User: The target, a carboxypeptidase regulatory-like domain-containing protein from Chitinophaga, has this sequence: MNRFLPFLLLFSLAGFAQQKSVYIINGREVDSAEMVGVKIKKIDVATGLRSTGMHERGGKRVLIVHLEDEQYNLFGIVTNERGKPIANAKVDTVQTDACGHFYLKGVKAGSRIMISRKGYADQFIDIYKRPDDLLTVQLRKK

The starting nanobody, numbered sequentially, is: QVQLVESGGGLVQAGGSLRLSCAASGSISSFLITGWYRQAPGKQRELVAAILSGGAILYADSVKGRFTLSRDNAKNTVYLQMNSLKPEDTAVYYCNVEFGGSYWGQGTQVTVSS

Backbone model:
């Protein structure tokens, strides 16, 4: 019997066990790396659907994720592409100070925050979990 | 990388019980979703039970009241206690973890005879 046949069977079994997932929060796909540390209240599992939409992605398991009802206080800095602070940038309901810092209270899990400044393209951040550290947002000139 | 080692499967008569174990190489308290799926011959893989990072435990309707999912954080092990087993529970049972990616055990066969 060919020695390669046992190896092919082992690889086939391992490949079968490595089904990947697609995560959806508030109708948007979320990278698996961003899901680390997220607190989930509920999920809906969508499988076997043929879809041009969000429920089936090439045989991947689609997880529709509902977050725990949490709120976070966000500390951060807004900079340009060179790391220089940007004053008076709008961060949701607040503005950055002279050092580019902002403090935004009571942000609900799942929120999308817009950061804007005249002369710069708008930037968005999605808040899925409590940040471990200072948020850094870079704006690009138009 | 998360490695998962399943055990506890086997042949059991209807009405019997089995306990499946899944030992994880990482800290199970940090996992996004931890649980069990099953796949019977000719059918699609289906969720059996899962512990969510928010603390809730979900069960498939077909197993509610008969199956209990639990975890032991000190041993990094998740258990599926299966009571009142039926022939319809016959399947390969897979441990699954979501943590920066999706990880699966090798599967353990559960066969329930009438």
């Amino acid at each position: 019997m060919n020695r390669f046949l046992p190896f092919l069977l082992l690889f086939s079994l391992a490949g079968f066990a490595q089904q990947k997932s697609v995560y959806i929060i508030n109708g948007r796909e979320v990278d698996s790396a961003e899901m680390v540390g997220v607190k989930i209240k509920k999920i809906d599992v969508a499988t076997g659907l043929r879809s041009t939409g969000m429920h089936e992605r090439g045989g991947k398991r689609v997880l529709i994720v509902h977050l725990e009802d949490e709120q976070y206080n966000l500390f951060g800095i807004v900079t340009n592409e060179r790391g220089k602070p940007i004053a008076n940038a709008k961060v949701d309901t607040v503005q950055t100070d002279a050092c580019g810092h902002f403090y935004l209270k009571g942000v609900k899990a799942g929120s999308r925050i817009m950061i804007s400044r005249k002369g710069y393209a708008d930037q968005f951040i999605d808040i899925y979990k409590r940040p471990d550290d200072l948020l850094t947002v870079q704006l690009r000139k138009k | 990388q998360v490695q998962l080692v399943e055990s506890g499967g086997g042949l059991v008569q209807a009405g019997g019980s089995l306990r499946l174990s899944c030992a994880a190489s990482g800290s199970i308290s940090s996992f996004l979703i931890t649980g069990w799926y099953r796949q019977a011959p000719g059918k699609q893989r289906e969720l059996v039970a899962a512990i969510l990072s928010g603390g809730a435990i979900l069960y498939a309707d077909s197993v509610k009241g008969r199956f209990t999912l639990s975890r032991d954080n000190a041993k990094n092990t998740v258990y599926l206690q299966m009571n009142s087993l039926k022939p319809e529970d016959t399947a390969v049972y897979y441990c699954n973890v979501e943590f920066g990616g999706s990880y699966w055990g090798q599967g353990t066969q559960v066969t329930v005879s009438s």

Where do they meet?

Reply: Nanobody L32, I33, L52 and L58 cover a hydrophobic patch around target I40 and I43. The binder's CDR3 reaches target S21, Y23 and R61, while its framework touches F16. All structures and effects on binding here are computed, not measured.

User: What does L52F/G54E do?

Reply: It ranks far worse, with no reliable pose. Binder L52 originally rests against target I40, K42 and I43, and G54 makes a backbone hydrogen bond with I40. Either larger side chain could crowd this close approach.

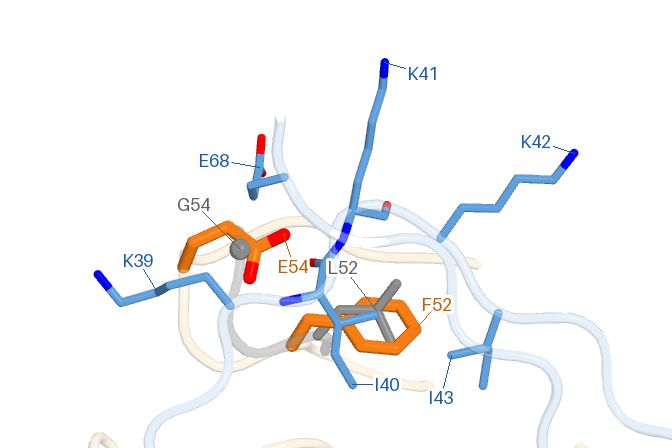
L52F/G54E overlaid on the earlier pose near target I40 and K42, with old side chains gray, new ones orange and target residues blue. These views use one predicted model apiece and draw its polar contacts as dashes; the text goes by what most predictions agree on, which may be fewer bonds.

User: And L32N/N96F/G101R?

Reply: This ranks far worse too, and its placement is uncertain. Asparagine may poorly replace the leucine nestled among target Y23, M35, V38 and I40, and phenylalanine cannot keep N96's hydrogen bond to target R61.

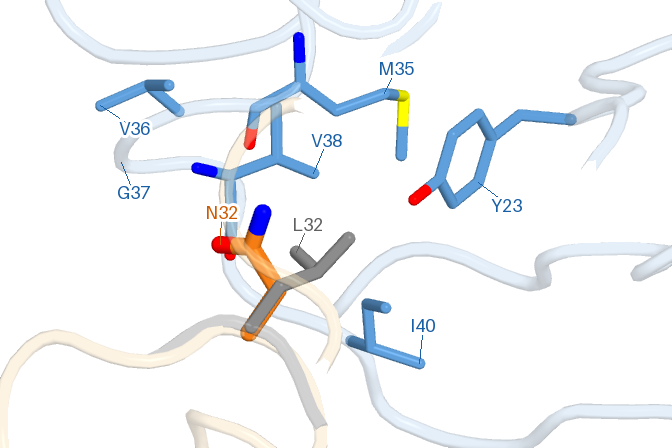
L32N overlaid on the earlier pose near target Y23, M35 and I40.

User: What about S53N/G101K?

Reply: The variant ranks far worse. Binder S53 hydrogen-bonds to the backbone of target V38 and I40, while G101 only grazes Y23 and S32. Without a dependable new pose, neither substitution can be singled out.

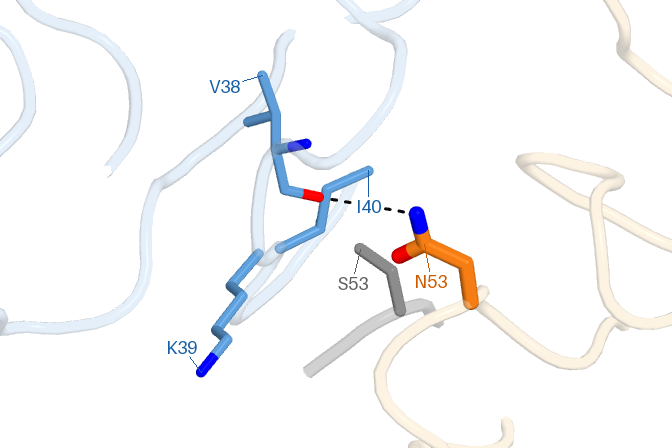
S53N beside target V38, K39 and I40.

User: How does G55F/L58Y/E98N fare?

Reply: Far worse, with no settled pose. Binder E98 hydrogen-bonds to target S21 and Y23 and forms a salt bridge with R61. Losing that charge is a plausible cost, though the new rings near target I40 and I43 may also interfere.

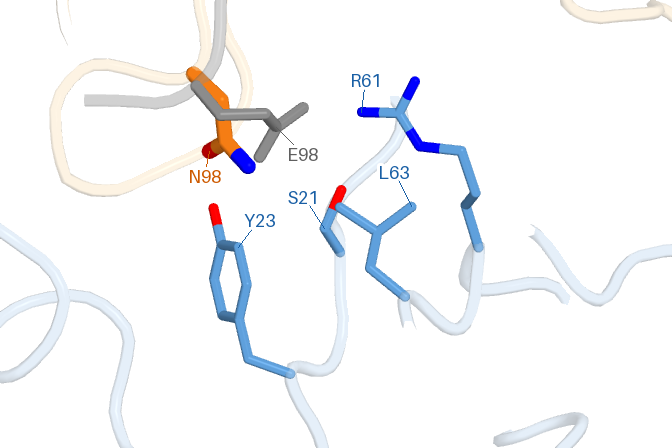
E98N overlaid on the earlier pose near target S21, Y23 and R61.

User: What happens with L32Y/G101D?

Reply: It ranks far worse and cannot be placed reliably. Tyrosine may be too bulky for leucine's niche beside target M35 and I40, but the aspartate's share is unknown.

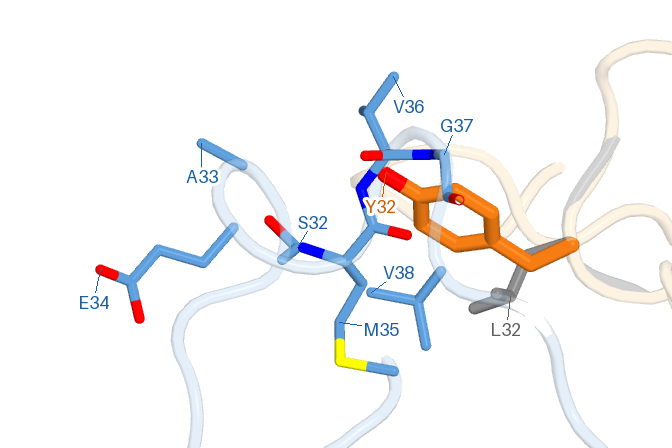
L32Y overlaid on the earlier pose near target M35 and V38.

User: And L52W/L58V?

Reply: Again far worse, with the pose unresolved. Both leucines touch target I43, and enlarging one while shortening the other may spoil the fit despite staying hydrophobic.

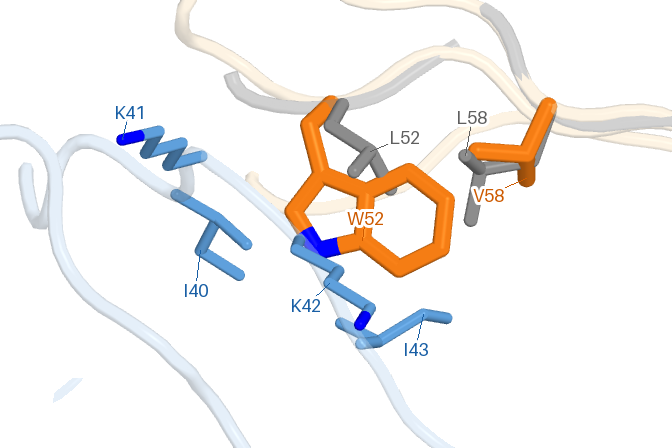
L52W/L58V overlaid on the earlier pose near target I40 to I43.

User: What about S53E/G101H?

Reply: This pair ranks far worse and yields no trustworthy pose. Unlike serine, glutamate's side chain normally cannot donate a hydrogen bond, which could matter against the backbone at target V38 and I40.

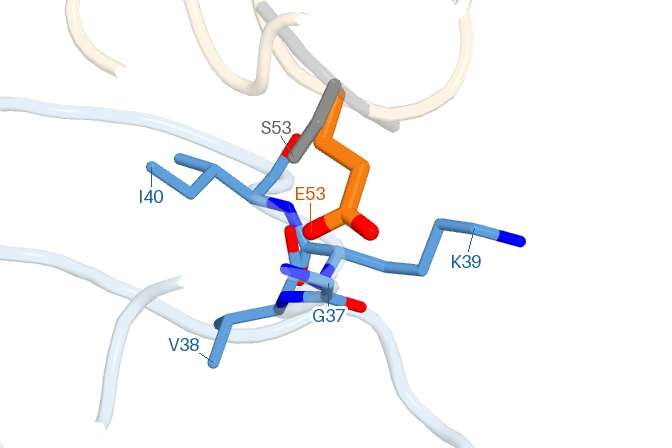
S53E overlaid on the earlier pose near target V38 and I40.

User: How does L58N/G101E do?

Reply: It ranks better and becomes the current lead. Where leucine simply touches target I43, N58 hydrogen-bonds to its backbone and leans against K42. Binder E101 brushes target K20, and N96 loses its bond to R61. An amide plausibly suits the exposed strand edge, though either substitution could supply the gain.

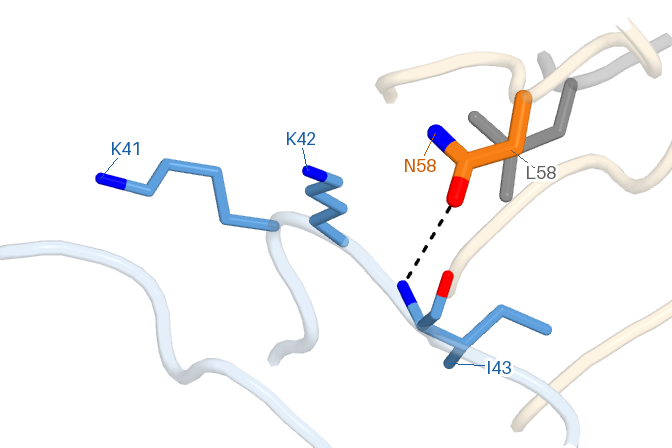
L58N beside target K41, K42 and I43.

User: What does I33L/S53N do to that lead?

Reply: It ranks far worse, without a credible pose. Binder I33 lies against target I40 and I43, so different branching might disturb that fit. The accompanying change at S53 leaves the cause open.

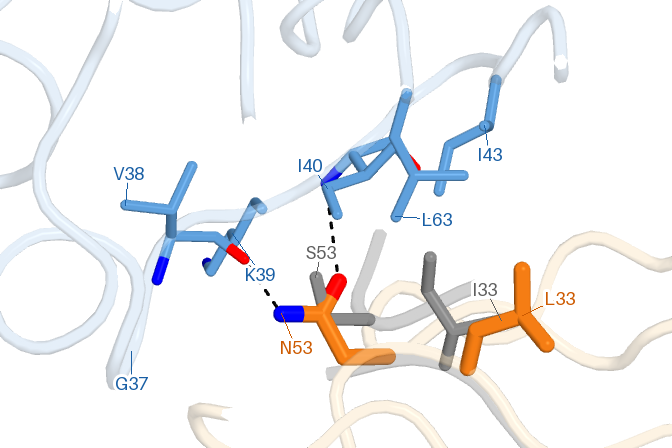
S53N/I33L near target V38, I40 and I43.

User: And A56S/Y103S?

Reply: This ranks better and is carried forward. Binder A56 hardly reaches target K41, whereas serine's hydroxyl bonds to its backbone. S103 skims target Q18, where tyrosine has no steady contact. The new bond may help, but the pose also shifts.

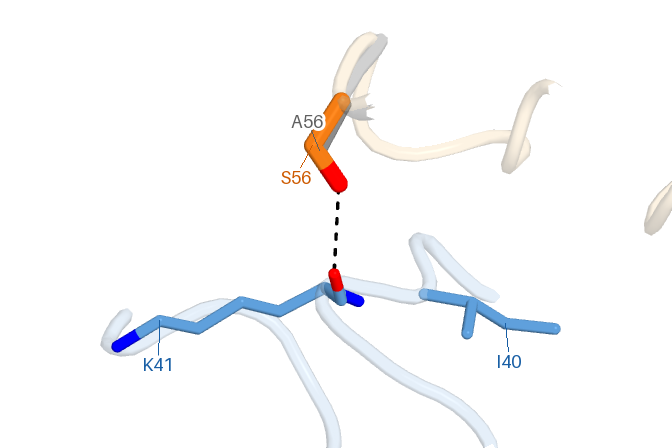
A56S near target I40 and K41, with the old binder overlaid on the new pose.

User: What about I33L/L52S/E98D?

Reply: The result ranks far worse, with no clear placement. Serine gives up leucine's hydrophobic bulk over target I40 and I43, while aspartate keeps E98's charge but may fall short of target S21, Y23 and R61.

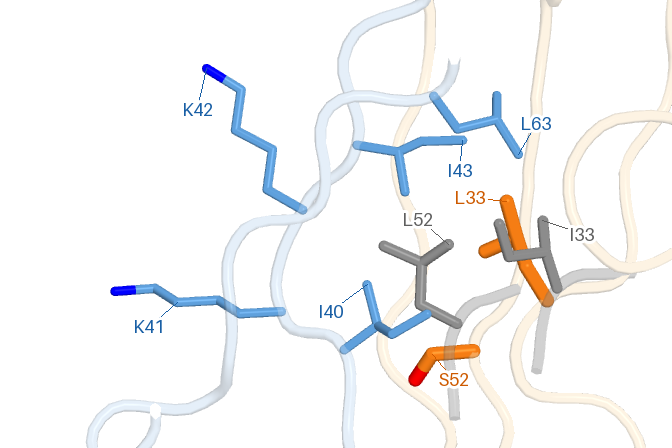
L52S/I33L overlaid on the earlier pose near target I40, I43 and L63.

User: How does S30R/F31Y/S53N fare?

Reply: It ranks better, giving a new lead. Binder positions 30 and 31 make no steady contact before or after. N53 keeps a bond to target V38's backbone and pairs its own backbone with I40, replacing G54 there.

The pose shifts, and binder I33 leaves target I40. Binder S56 trades its K41 backbone bond for contact with that residue and a hydrogen bond to E68, while N58 picks up K41's backbone. Since S53N also appears in variants that rank far worse, its effect may depend on context.

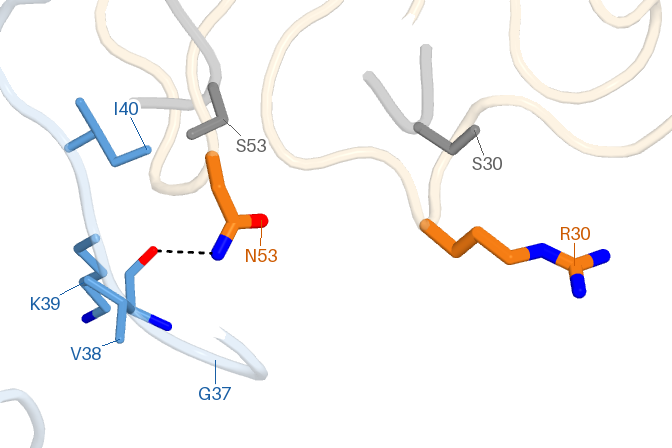
S53N/S30R, with target G37 to I40 drawn.

User: And L52T/N53S?

Reply: That ranks far worse. T52 touches target I40 and bonds to its backbone but abandons K42 and I43, and binder L47 also loses I43. Binder S53 and G54 recover their original bonds. The added hydrogen bonding apparently cannot offset uncovering I43.

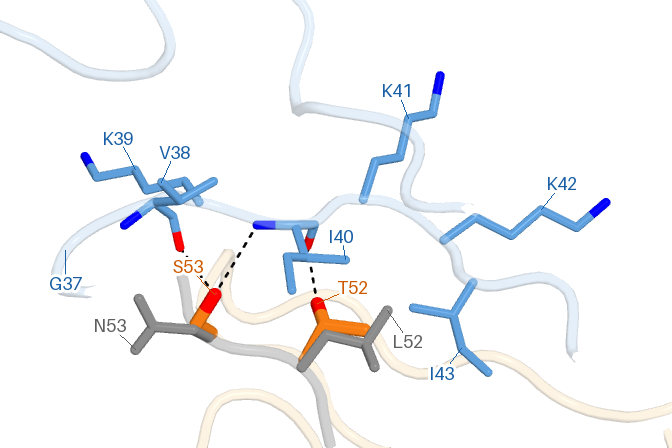
L52T/N53S along target G37 to I43.

User: What does S56A/N58A/S102D do?

Reply: It ranks far worse, and no convincing pose emerges. The alanines remove the groups bonding to target E68 and the K41 and I43 backbone. Binder S102 bonds to target Q19 and R61, and aspartate could disturb that geometry despite its complementary charge.

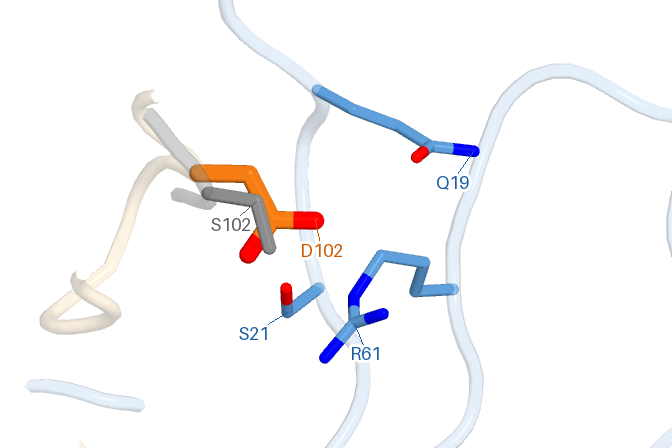
S102D overlaid on the earlier pose near target Q19, S21 and R61.

User: What about L52M/F99S/E101I?

Reply: This one ranks worse. M52 keeps target I40 and I43 but loses K42, and binder L47 slips off I43. S99 gives up phenylalanine's contact with target M35 and V36. I101 touches Q18 instead of forming the lead's salt bridge with K20. These losses seem to outweigh gains such as binder W104 meeting target A17.

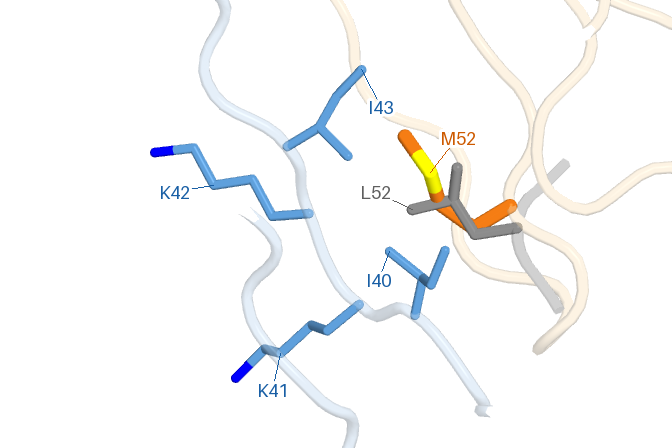
L52M beside target I40 to I43.

User: And N53R/G100N?

Reply: It ranks far worse, leaving the pose in doubt. Arginine may fit poorly where N53 meets target V38 and I40. Binder G100 uses its backbone to bond with target S21 and Y23, an approach any side chain might hinder.

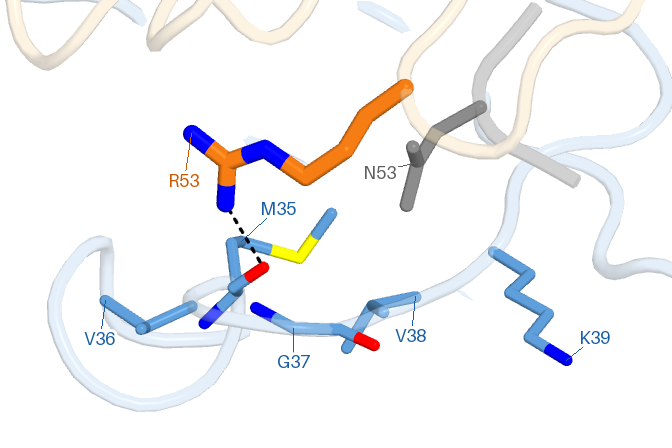
N53R near target M35 to K39.

User: How does I33L/L52S do?

Reply: Far worse than the current lead. L33 still touches target I43, but S52 retreats to I40, bonding with its backbone. Binder L47 loses I43, and N58 loses its bond there. The resemblance to the threonine variant suggests that position 52 needs hydrophobic reach, although I33L is not separated out.

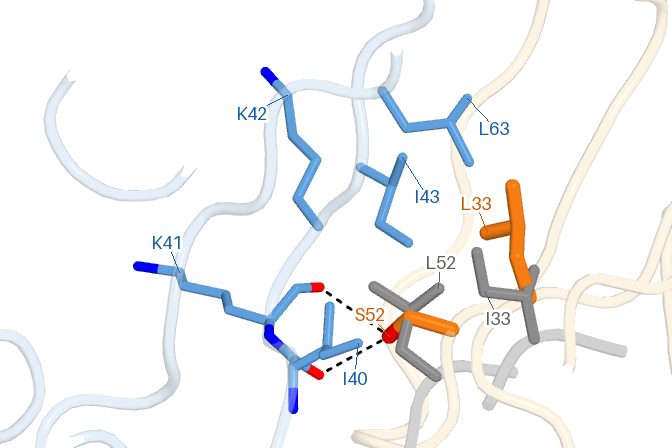
L52S/I33L near target I40, K42 and I43.

User: Which design ranks best overall?

Reply: The one carrying S30R/F31Y/S53N/A56S/L58N/G101E/Y103S ranks far better than the start and has a confidently predicted interface. Its sequence is: QVQLVESGGGLVQAGGSLRLSCAASGSISRYLITGWYRQAPGKQRELVAAILNGGSINYADSVKGRFTLSRDNAKNTVYLQMNSLKPEDTAVYYCNVEFGESSWGQGTQVTVSS

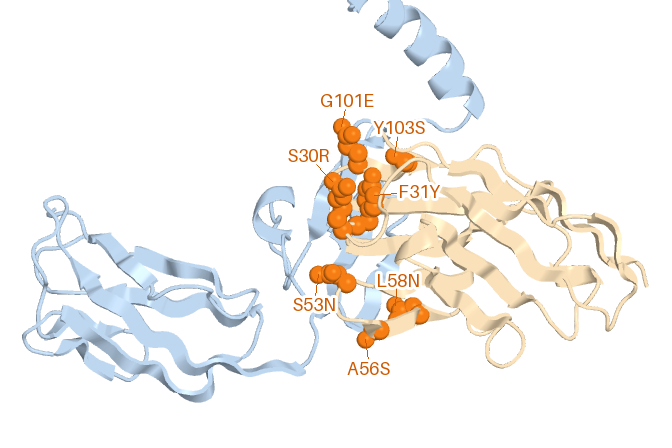
The final complex, with the target pale blue, the binder pale orange and side chains that differ from the start as orange spheres.

User: What does this target want from a binder?

Reply: The predictions favor well-fitted hydrophobic cover: binder L32 and F99 around target M35, and I33, L47 and L52 around I43, with both L32 and L52 reaching I40. Beside that, they favor compact polar residues, with binder N53 and N58 bonding to the backbone between target V38 and I43, and S56 to E68.

In CDR3, they favor glutamates at 98 and 101, facing target R61 and K20, with G100 and S102 pairing against the backbone at S21 and Q19. Framework R45, Y94 and W104 cover target F16.

Because the substitutions come in groups, these preferences are inferences. They argue against aromatic or small polar replacements at binder 32 and 52, long charged side chains at 53, shortening or neutralizing E98, and trading cover of target I43 for an extra hydrogen bond.